# An antibody Fv against a bacterial oxidoreductase dimerisation domain

The surface covered by this antibody Fv was a stretch of β-strands with adjoining loops and helices, where hydrophobic side chains lay among charged ones. It belonged to our target, a bacterial pyridine nucleotide-disulphide oxidoreductase dimerisation domain-containing protein. None of these binders was made or tested; both the structures and the binding effects were predicted.

Target sequence: MLEAKGKRLGFLKSDERVVPRVTFVAPEVASVGMTADEAKKRFKKALVGRYHVASLGRAATDNGRFGLVKIVAHPTTRKVLGCHMLSEHAGEMVHEAALAIHLGATVDKVASLIHAYPTWSEAVVAAASACVLE

Starting design: VH: QVQLQESGPGLVKPSETLSLTCAVSGYSISLGFLWGWIRQPPGKGLEWIGSILGLVRTYYNPSLKSRVTISVDTSKNQFSLKLSSVTAADTAVYYCAGGDFPPFSFKNWGQGTLVTVSS VL: QSVLTQPPSVSAAPGQKVTISCSGSSSLFGGYGISWYQQLPGTAPKRLIYDNNKRASGIPDRFSGSKSGTSATLGITGLQTGDEADYYCGTLDKGYLFVFGGGTKLEIK

A model of the two together, with the target as the first chain:
């Protein structure tokens, strides 16, 4: 039974990498973490996944056929570094990415999630699944 | 290296349609989110004409909206500007520019092309 | 019809510091971040600063940006004669219309 005790918890700090920004206009803009440019500057390359929300089944049924989702990940470890959204429900969707960054999750872990269909959260999964090295 | 290049006639007669194309190289236009046209009359400042976001939504400067069309041809990796019913006031250097989000800003610019409206 | 306001010109001597201001409505400043562009004579604009205070790739750290309330500032230290140019702020408004400031001519005297 291997449990960390008190001192490790005392080193936990506010993670400013994961503070979401949301602009509440239609469609909403939400961002958390590094941009693709910032990641490329820091690590030379980045994994970048993009998904047009207009392809999402829920967007078609909600008359919201416009949006873009971008996920940014570390080129080698594949850990999520950022997520940036222009979408009708961006403020609701960005928290999944914020949690992924906070916990050090990979894009593979994010892509493996099962979401209720049709949902706006599927756009985040689709963007994670579409990551390519840039 | 992403590069943008404007092309089109440098001289347009009044009342005709100004038509320009921006060729994008080194990057697929389908991967970008913000593609726009900006103009600059001689000796004056930058004026945003319009943009297309996500290849599907166009937004235009309200002062030009009735005369402007921006379109995309993904098979040619190009986007285009049409400005109808031009007058001498439309004489300017025309730039195409592109960016990603975030932030919503113009990261990459073409070199610009002068379009003169004259009889 | 949202407007970004800049002084028409500023001047300073080589080696000095200058600031260029950009002001506008709260709706412009509350959303998508201020960007700054340099236009050297006879050339296309080049992005210097994005998202209020982040330097574009290849831009030296003597260029800086900041935002407070409804005002943004481009700062340039260690002025060089090659900095003589027009400077524009820009931002995307909440209706997804892009707005440039009127531009500021920097003269190095």
């Amino acid at each position: 039974m291997l449990e960390a005790k008190g001192k490790r918890l005392g080193f936990l700090k506010s993670d400013e990498r994961v503070v979401p920004r949301v602009t509440f206009v239609a469609p909403e803009v939400a961002s958390v973490g590094m941009t693709a440019d910032e990641a490329k500057k820091r690590f030379k390359k980045a994994l970048v996944g993009r998904y047009h929300v207009a392809s999402l089944g829920r967007a078609a049924t909600d008359n919201g056929r416009f949006g873009l989702v971008k996920i940014v990940a570390h080129p080698t470890t594949r850990k999520v570094l950022g997520c940036h959204m222009l979408s009708e429900h961006a403020g609701e969707m960005v928290h999944e990415a914020a949690l992924a960054i906070h916990l050090g999750a990979t894009v593979d872990k994010v892509a493996s999630l099962i979401h209720a269909y049709p949902t706006w959260s599927e756009a985040v999964v689709a963007a994670a699944s579409a990551c390519v090295l840039e | 290296q992403v590069q943008l290049q404007e092309s089109g006639p440098g001289l347009v007669k009044p009342s005709e349609t100004l038509s320009l194309t921006c060729a994008v190289s080194g990057y697929s236009i389908s991967l970008g989110f913000l593609w726009g046209w900006i103009r600059q009359p001689p000796g004056k400042g930058l004026e945003w004409i319009g943009s297309i976001l996500g290849l599907v939504r166009t937004y235009y400067n309200p002062s030009l909206k009735s005369r402007v069309t921006i379109s995309v041809d993904t098979s040619k990796n190009q986007f285009s500007l049409k400005l109808s019913s031009v007058t001498a006031a439309d004489t300017a250097v025309y730039y195409c520019a592109g960016g990603d989000f975030p932030p919503f800003s113009f990261k990459n610019w073409g070199q610009g092309t002068l379009v003169t409206v004259s009889s | 019809q949202s407007v970004l306001t800049q002084p028409p010109s500023v001047s300073a001597a080589p080696g000095q510091k200058v600031t260029i201001s950009c002001s506008g409505s709260s709706s412009l400043f509350g959303g998508y971040g201020i960007s700054w562009y340099q236009q050297l004579p006879g050339t296309a604009p080049k992005r210097l600063i994005y998202d209020n205070n982040k330097r574009a790739s290849g831009i030296p750290d003597r260029f800086s940006g900041s935002k407070s309330g409804t005002s943004a500032t481009l700062g340039i230290t260690g002025l060089q004669t090659g900095d003589e140019a027009d400077y524009y702020c820009g931002t995307l408004d909440k209706g997804y219309l892009f707005v440039f400031g009127g531009g500021t001519k920097l003269e190095i005297k």

I'll mark binder residues HC or LC, for heavy or light chain, and number each chain sequentially. The parent at each step was the best design so far.

1. We began with HC p.Leu31Asn/p.Arg57Lys. The CDR-H1 leucine lay against target Arg50 and hydrogen-bonded to it through the backbone, while the CDR-H2 arginine rested on target Phe66. If the pair went ahead, the prediction ran, the parent would be outperformed, and both substitutions were carried forward. The new residues kept those contacts, and HC Leu55 gained packing on target His52. A polar amide may have suited the neighbourhood of Arg50, but neither substitution could claim the credit alone.

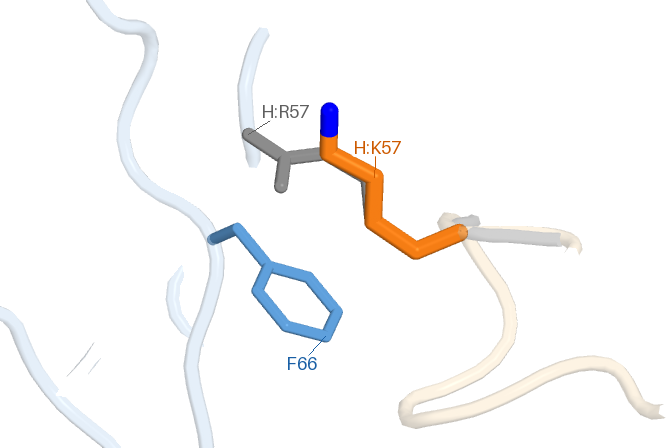
HC p.Arg57Lys beside target Phe66, with the old side chain gray, the new one orange and the target blue. The close-ups each come from a single predicted structure, whose polar contacts are dashed; some don't hold up in repeat predictions, and the text doesn't count them.

2. HC p.Leu53Gln/p.Tyr59Asp replaced two CDR-H2 residues that only grazed target Phe66. When binding was modelled, the result was a large loss relative to the parent, which stayed. The variant could not be placed reliably on the target. Perhaps the old side chains had supported the loop, but their faint contacts did not explain the loss.

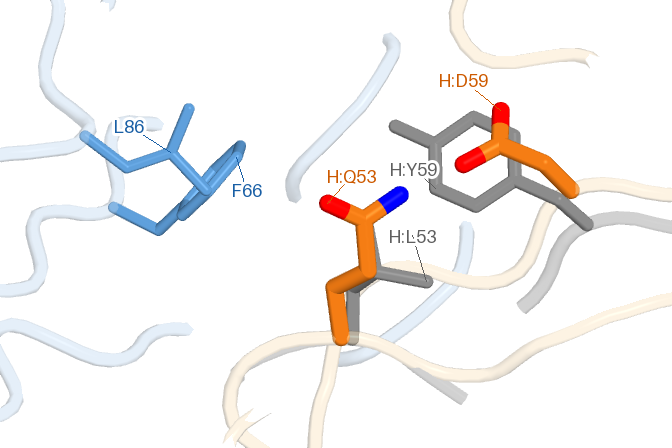
HC p.Leu53Gln/p.Tyr59Asp with target Phe66 and Leu86.

3. HC p.Val56Gly/p.Lys57Arg changed CDR-H2 neighbours that both leaned on target Phe66. Relative to the parent, this pair was predicted to bind worse and was dropped. Arginine held its contact, whereas glycine scarcely reached the ring. Lost packing or a looser loop at HC position 56 was a plausible cause.

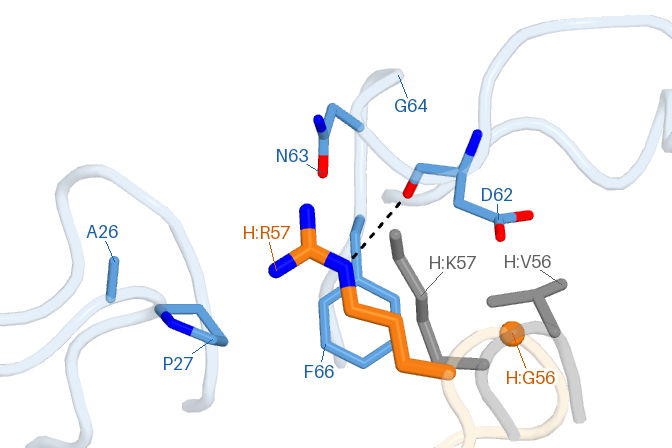
HC p.Val56Gly/p.Lys57Arg with target residues including Pro27, Asp62, Asn63 and Phe66.

4. This step joined HC p.Gly54Arg/LC p.Tyr96Val. The CDR-H2 glycine brushed target His52 and Phe66; the CDR-L3 tyrosine lay against target Pro27 and Leu86 and hydrogen-bonded to the Pro27 backbone. Under these substitutions, predicted affinity moved sharply downward, and the parent stood. No trustworthy arrangement of the complex emerged, so crowding by arginine and removal of the aromatic ring both remained possible explanations.

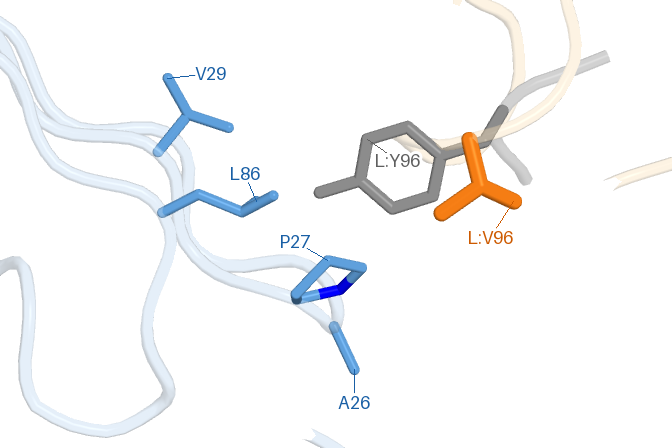
LC p.Tyr96Val with target Ala26, Pro27, Val29 and Leu86.

5. HC p.Leu55Ser/p.Lys107His altered the CDR-H2 leucine touching target His52 and the CDR-H3 lysine salt-bridged to target Asp37. The variant's computed affinity decreased, and it was set aside. Neither new residue held a lasting contact. Serine presumably offered too little packing surface, and histidine, shorter than lysine and mostly neutral, seemed a poor partner for aspartate.

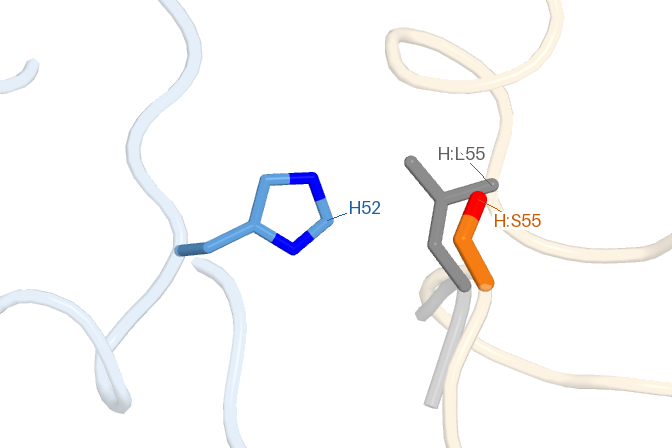
HC p.Leu55Ser with target His52.

6. Next came HC p.Leu53Phe/LC p.Gly31Ala. The leucine just reached target Phe66, and the CDR-L1 glycine had no consistent partner. If these went ahead, the parent was expected to be matched as a binder, so it remained in place. Phenylalanine still only skimmed Phe66, alanine brushed target Thr23, and LC Tyr96 picked up target Val25. The extra bulk apparently added little useful packing.

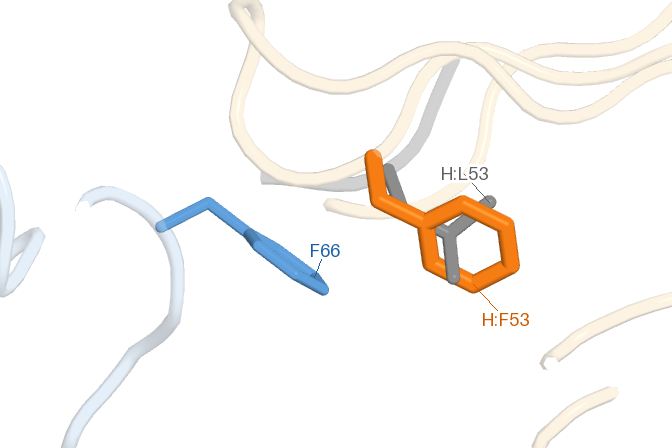
HC p.Leu53Phe with target Phe66.

7. LC p.Tyr32Phe removed the hydroxyl from a CDR-L1 ring seated on target Thr23 and Val29. Binding was computed, and the result was a gain, making this the new parent. Phenylalanine kept both contacts and, along with LC Tyr96, reached target Val25, although HC Leu55 left target His52. This lone substitution suggested that the valine-rich patch preferred a wholly nonpolar ring, which is cheaper to shield from water.

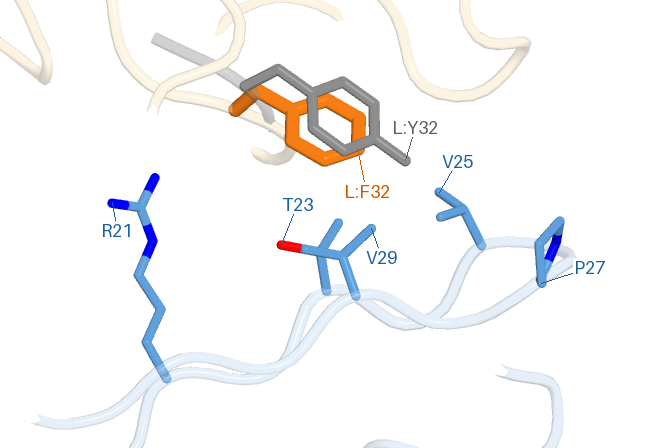
LC p.Tyr32Phe with target residues including Thr23, Val25 and Val29.

8. HC p.Phe101Asn changed a CDR-H3 residue that nestled against target His84, Met85 and Leu86, with a backbone hydrogen bond to target Lys70. Relative to the parent, it was predicted to bind worse and was not kept. Asparagine met target Thr35 and hydrogen-bonded to Lys70, but the binder shifted. HC Phe33 and Leu53 took over the vacated surface, while HC Asn31 lost its backbone bond and LC Lys94 and Tyr96 lost packing. The ring had probably helped seat the whole Fv.

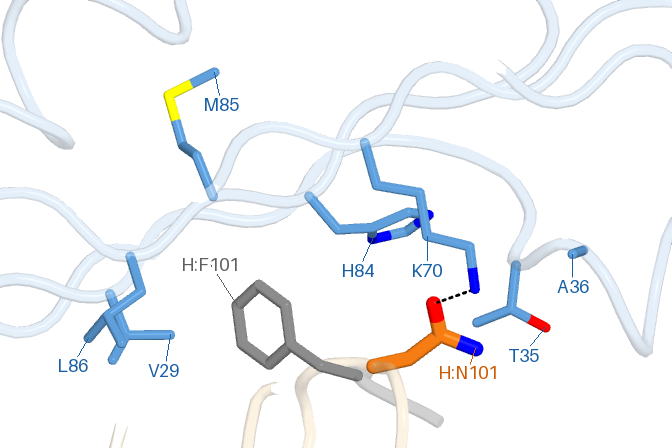
HC p.Phe101Asn with target residues including Thr35, Lys70, His84, Met85 and Leu86.

9. HC p.Gly54Ile/p.Val56Glu took us back to CDR-H2, where glycine lightly touched target His52 and Phe66 and valine rested on Phe66. Under this pair, modelled affinity moved upward, and both were carried forward. Isoleucine fitted against target His52, Phe66, Gly67 and Leu68, while HC Phe33 gave up Leu68. Glutamate retained Phe66 and hydrogen-bonded to His52. Filling a largely hydrophobic space, adding a polar bond, or both could have produced the gain.

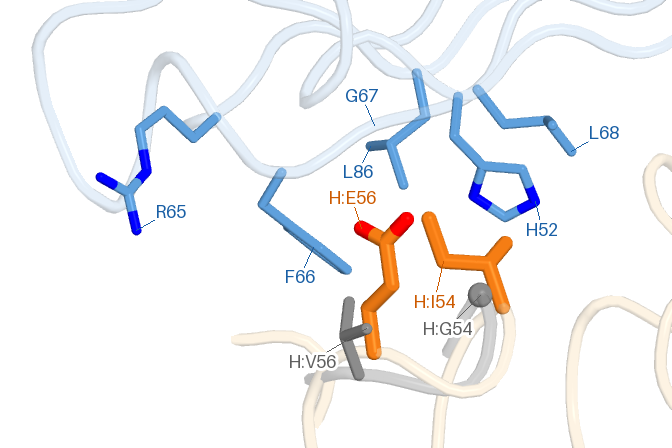
HC p.Gly54Ile/p.Val56Glu with target residues including His52, Phe66, Gly67 and Leu68.

10. Before HC p.Lys57Arg/LC p.Tyr96His, the lysine lay on target Phe66, and the tyrosine covered target Val25, Pro27, Val29 and Leu86 while bonding to the Pro27 backbone. The variant's predicted affinity was roughly maintained, and the parent stayed. Arginine kept Phe66, but histidine only grazed target Ala26, Pro27 and Phe66. Also gone were a backbone hydrogen bond from LC Gly31 to target Thr23 and a salt bridge from LC Lys54 to target Glu38. The contacts did not explain why so little changed.

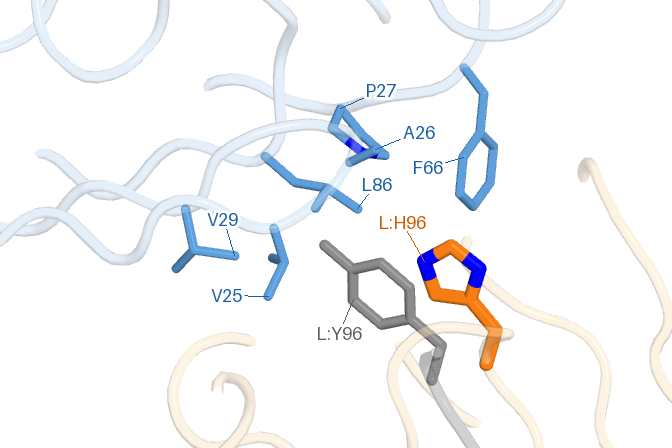
LC p.Tyr96His with target residues including Val25, Pro27, Val29 and Leu86.

11. LC p.Phe32Asn replaced the ring lying across target Val25 and Val29. If it went ahead, the parent was predicted to be by far the better binder, so phenylalanine stayed. Asparagine made only glancing contact with target Arg21; HC Ile54 lost target His52, and LC Gly31 lost its bond to target Thr23. A small amide apparently could not cover the valines as the rings had.

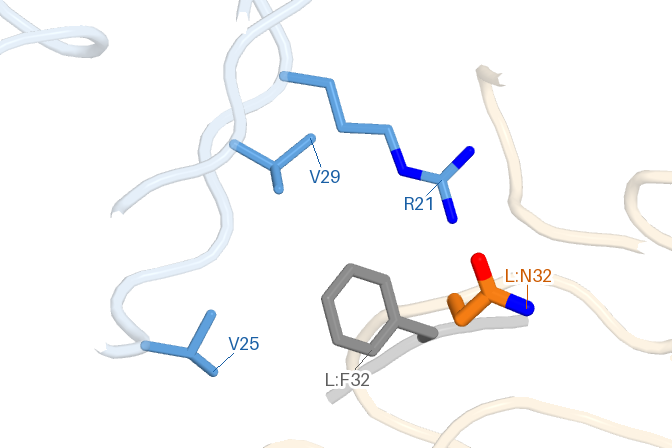
LC p.Phe32Asn with target Arg21, Val25 and Val29.

12. HC p.Phe101Ile/LC p.Tyr96Asn exchanged two aromatics. The phenylalanine touched target Val29, Lys70, His84 and Met85, and the tyrosine covered the patch around target Pro27. Modelled binding showed a large loss relative to the parent, and the pair was discarded. Isoleucine preserved the backbone bond to Lys70 and the packing on His84 and Met85, but asparagine hardly engaged its patch. The binder moved, shedding CDR-H2 contacts with target His52 and Phe66. As in step 8, losing the HC ring may have unseated it, though the LC change could have contributed.

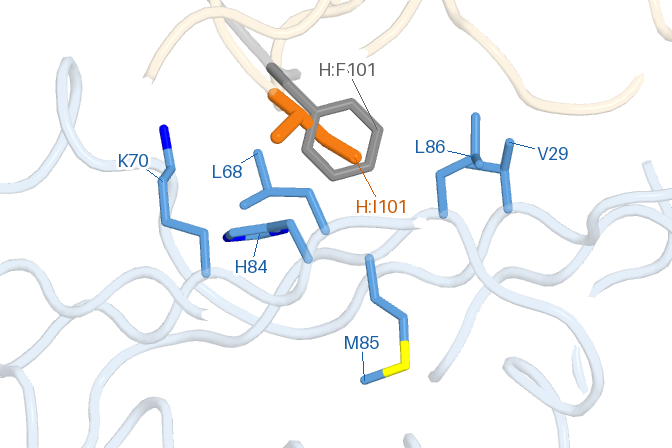
HC p.Phe101Ile with target residues including Val29, Lys70, His84 and Met85.

13. HC p.Asn31Ser/p.Lys57Ile changed the asparagine that held target Arg50 through packing and hydrogen bonds, and the lysine on target Phe66. Relative to the parent, the variant was expected to bind far worse and went no further. Serine scarcely reached Arg50, and HC Leu53, HC Glu56 and LC Phe32 also lost contacts. Isoleucine lay on target Pro27 and Phe66, and the LC gained contacts with target Glu38 and Lys41, apparently without compensating. Serine may have been too short, or the charge at HC position 57 may have mattered.

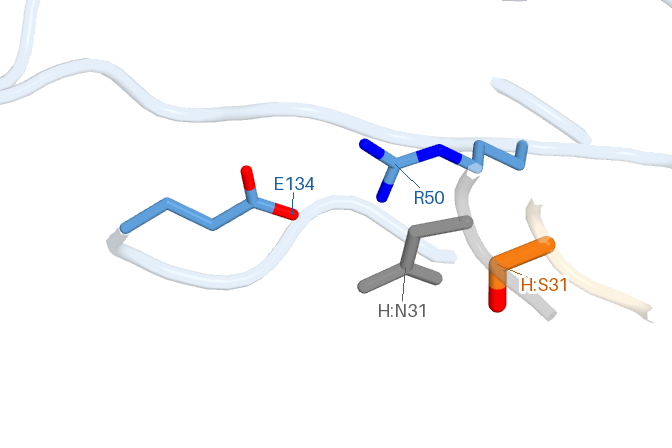
HC p.Asn31Ser with target Arg50 and Glu134.

14. HC p.Asp100Asn/LC p.Asp51Ser neutralised two acids. The first, in CDR-H3, paired with target Lys70 while sitting near the like-charged target Asp37; the second, in CDR-L2, paired with target Arg21. Under these substitutions, computed affinity fell steeply, and the parent was retained. Both salt bridges vanished, along with contacts in CDR-H2 and CDR-L1. Their combined loss probably outweighed any relief from repulsion.

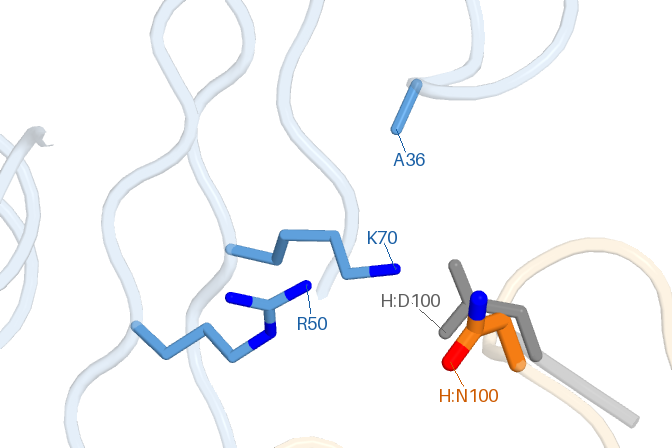
HC p.Asp100Asn with target Ala36, Arg50 and Lys70.

15. HC p.Lys57Arg/p.Phe104Ile changed the lysine on target Phe66 and a CDR-H3 ring on target Val29. The variant's predicted affinity increased, and both were kept. Arginine stayed on Phe66, while isoleucine had no persistent target contact. The contacts offered no explanation, and the two effects could not be separated.

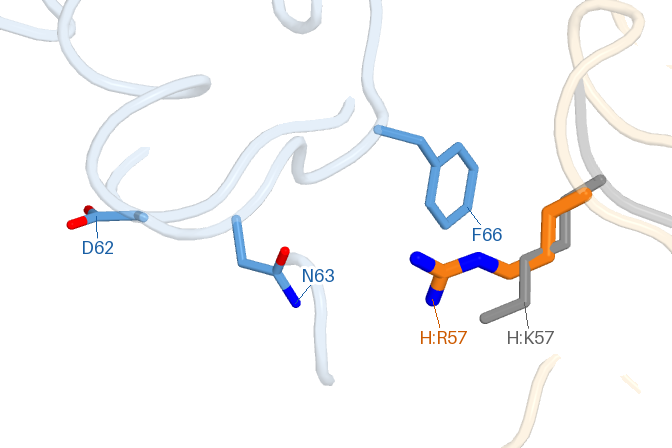
HC p.Lys57Arg with target Asp62, Asn63 and Phe66.

That last variant was the best overall, with a confidently modelled interface and far better predicted binding than the start. It carried HC p.Leu31Asn/p.Gly54Ile/p.Val56Glu/p.Phe104Ile and LC p.Tyr32Phe, with HC Arg57 restored.

Final design: VH: QVQLQESGPGLVKPSETLSLTCAVSGYSISNGFLWGWIRQPPGKGLEWIGSILILERTYYNPSLKSRVTISVDTSKNQFSLKLSSVTAADTAVYYCAGGDFPPISFKNWGQGTLVTVSS VL: QSVLTQPPSVSAAPGQKVTISCSGSSSLFGGFGISWYQQLPGTAPKRLIYDNNKRASGIPDRFSGSKSGTSATLGITGLQTGDEADYYCGTLDKGYLFVFGGGTKLEIK

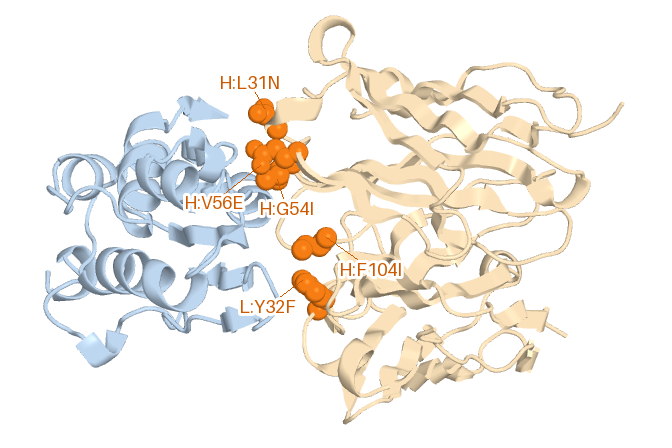
The whole final complex, with the target pale blue, the binder pale orange and side chains differing from the start as orange spheres.

So what did this target want? The predictions favored aromatic rings on its hydrophobic surface: HC Phe101 against target Val29, His84 and Met85, and LC Phe32 over target Thr23, Val25 and Val29. Single substitutions supported both choices.

On the less direct evidence of pairs, they favored hydrophobic HC Ile54 and hydrogen-bonding HC Glu56 around target His52 and Phe66, an amide at HC position 31 beside target Arg50, and a long basic residue at HC position 57. They also favored complementary charges: HC Asp100 with target Arg50 and Lys70, HC Lys107 with target Asp37, and LC Asp51 with target Arg21. LC Tyr96 covered target Pro27, although histidine was tolerated there in one pairing.

The changes to avoid, by these predictions, were asparagine at HC position 101 or LC position 32 and, more tentatively, neutralising those charges, trimming the CDR-H2 side chains, or putting a small nonaromatic residue at LC position 96.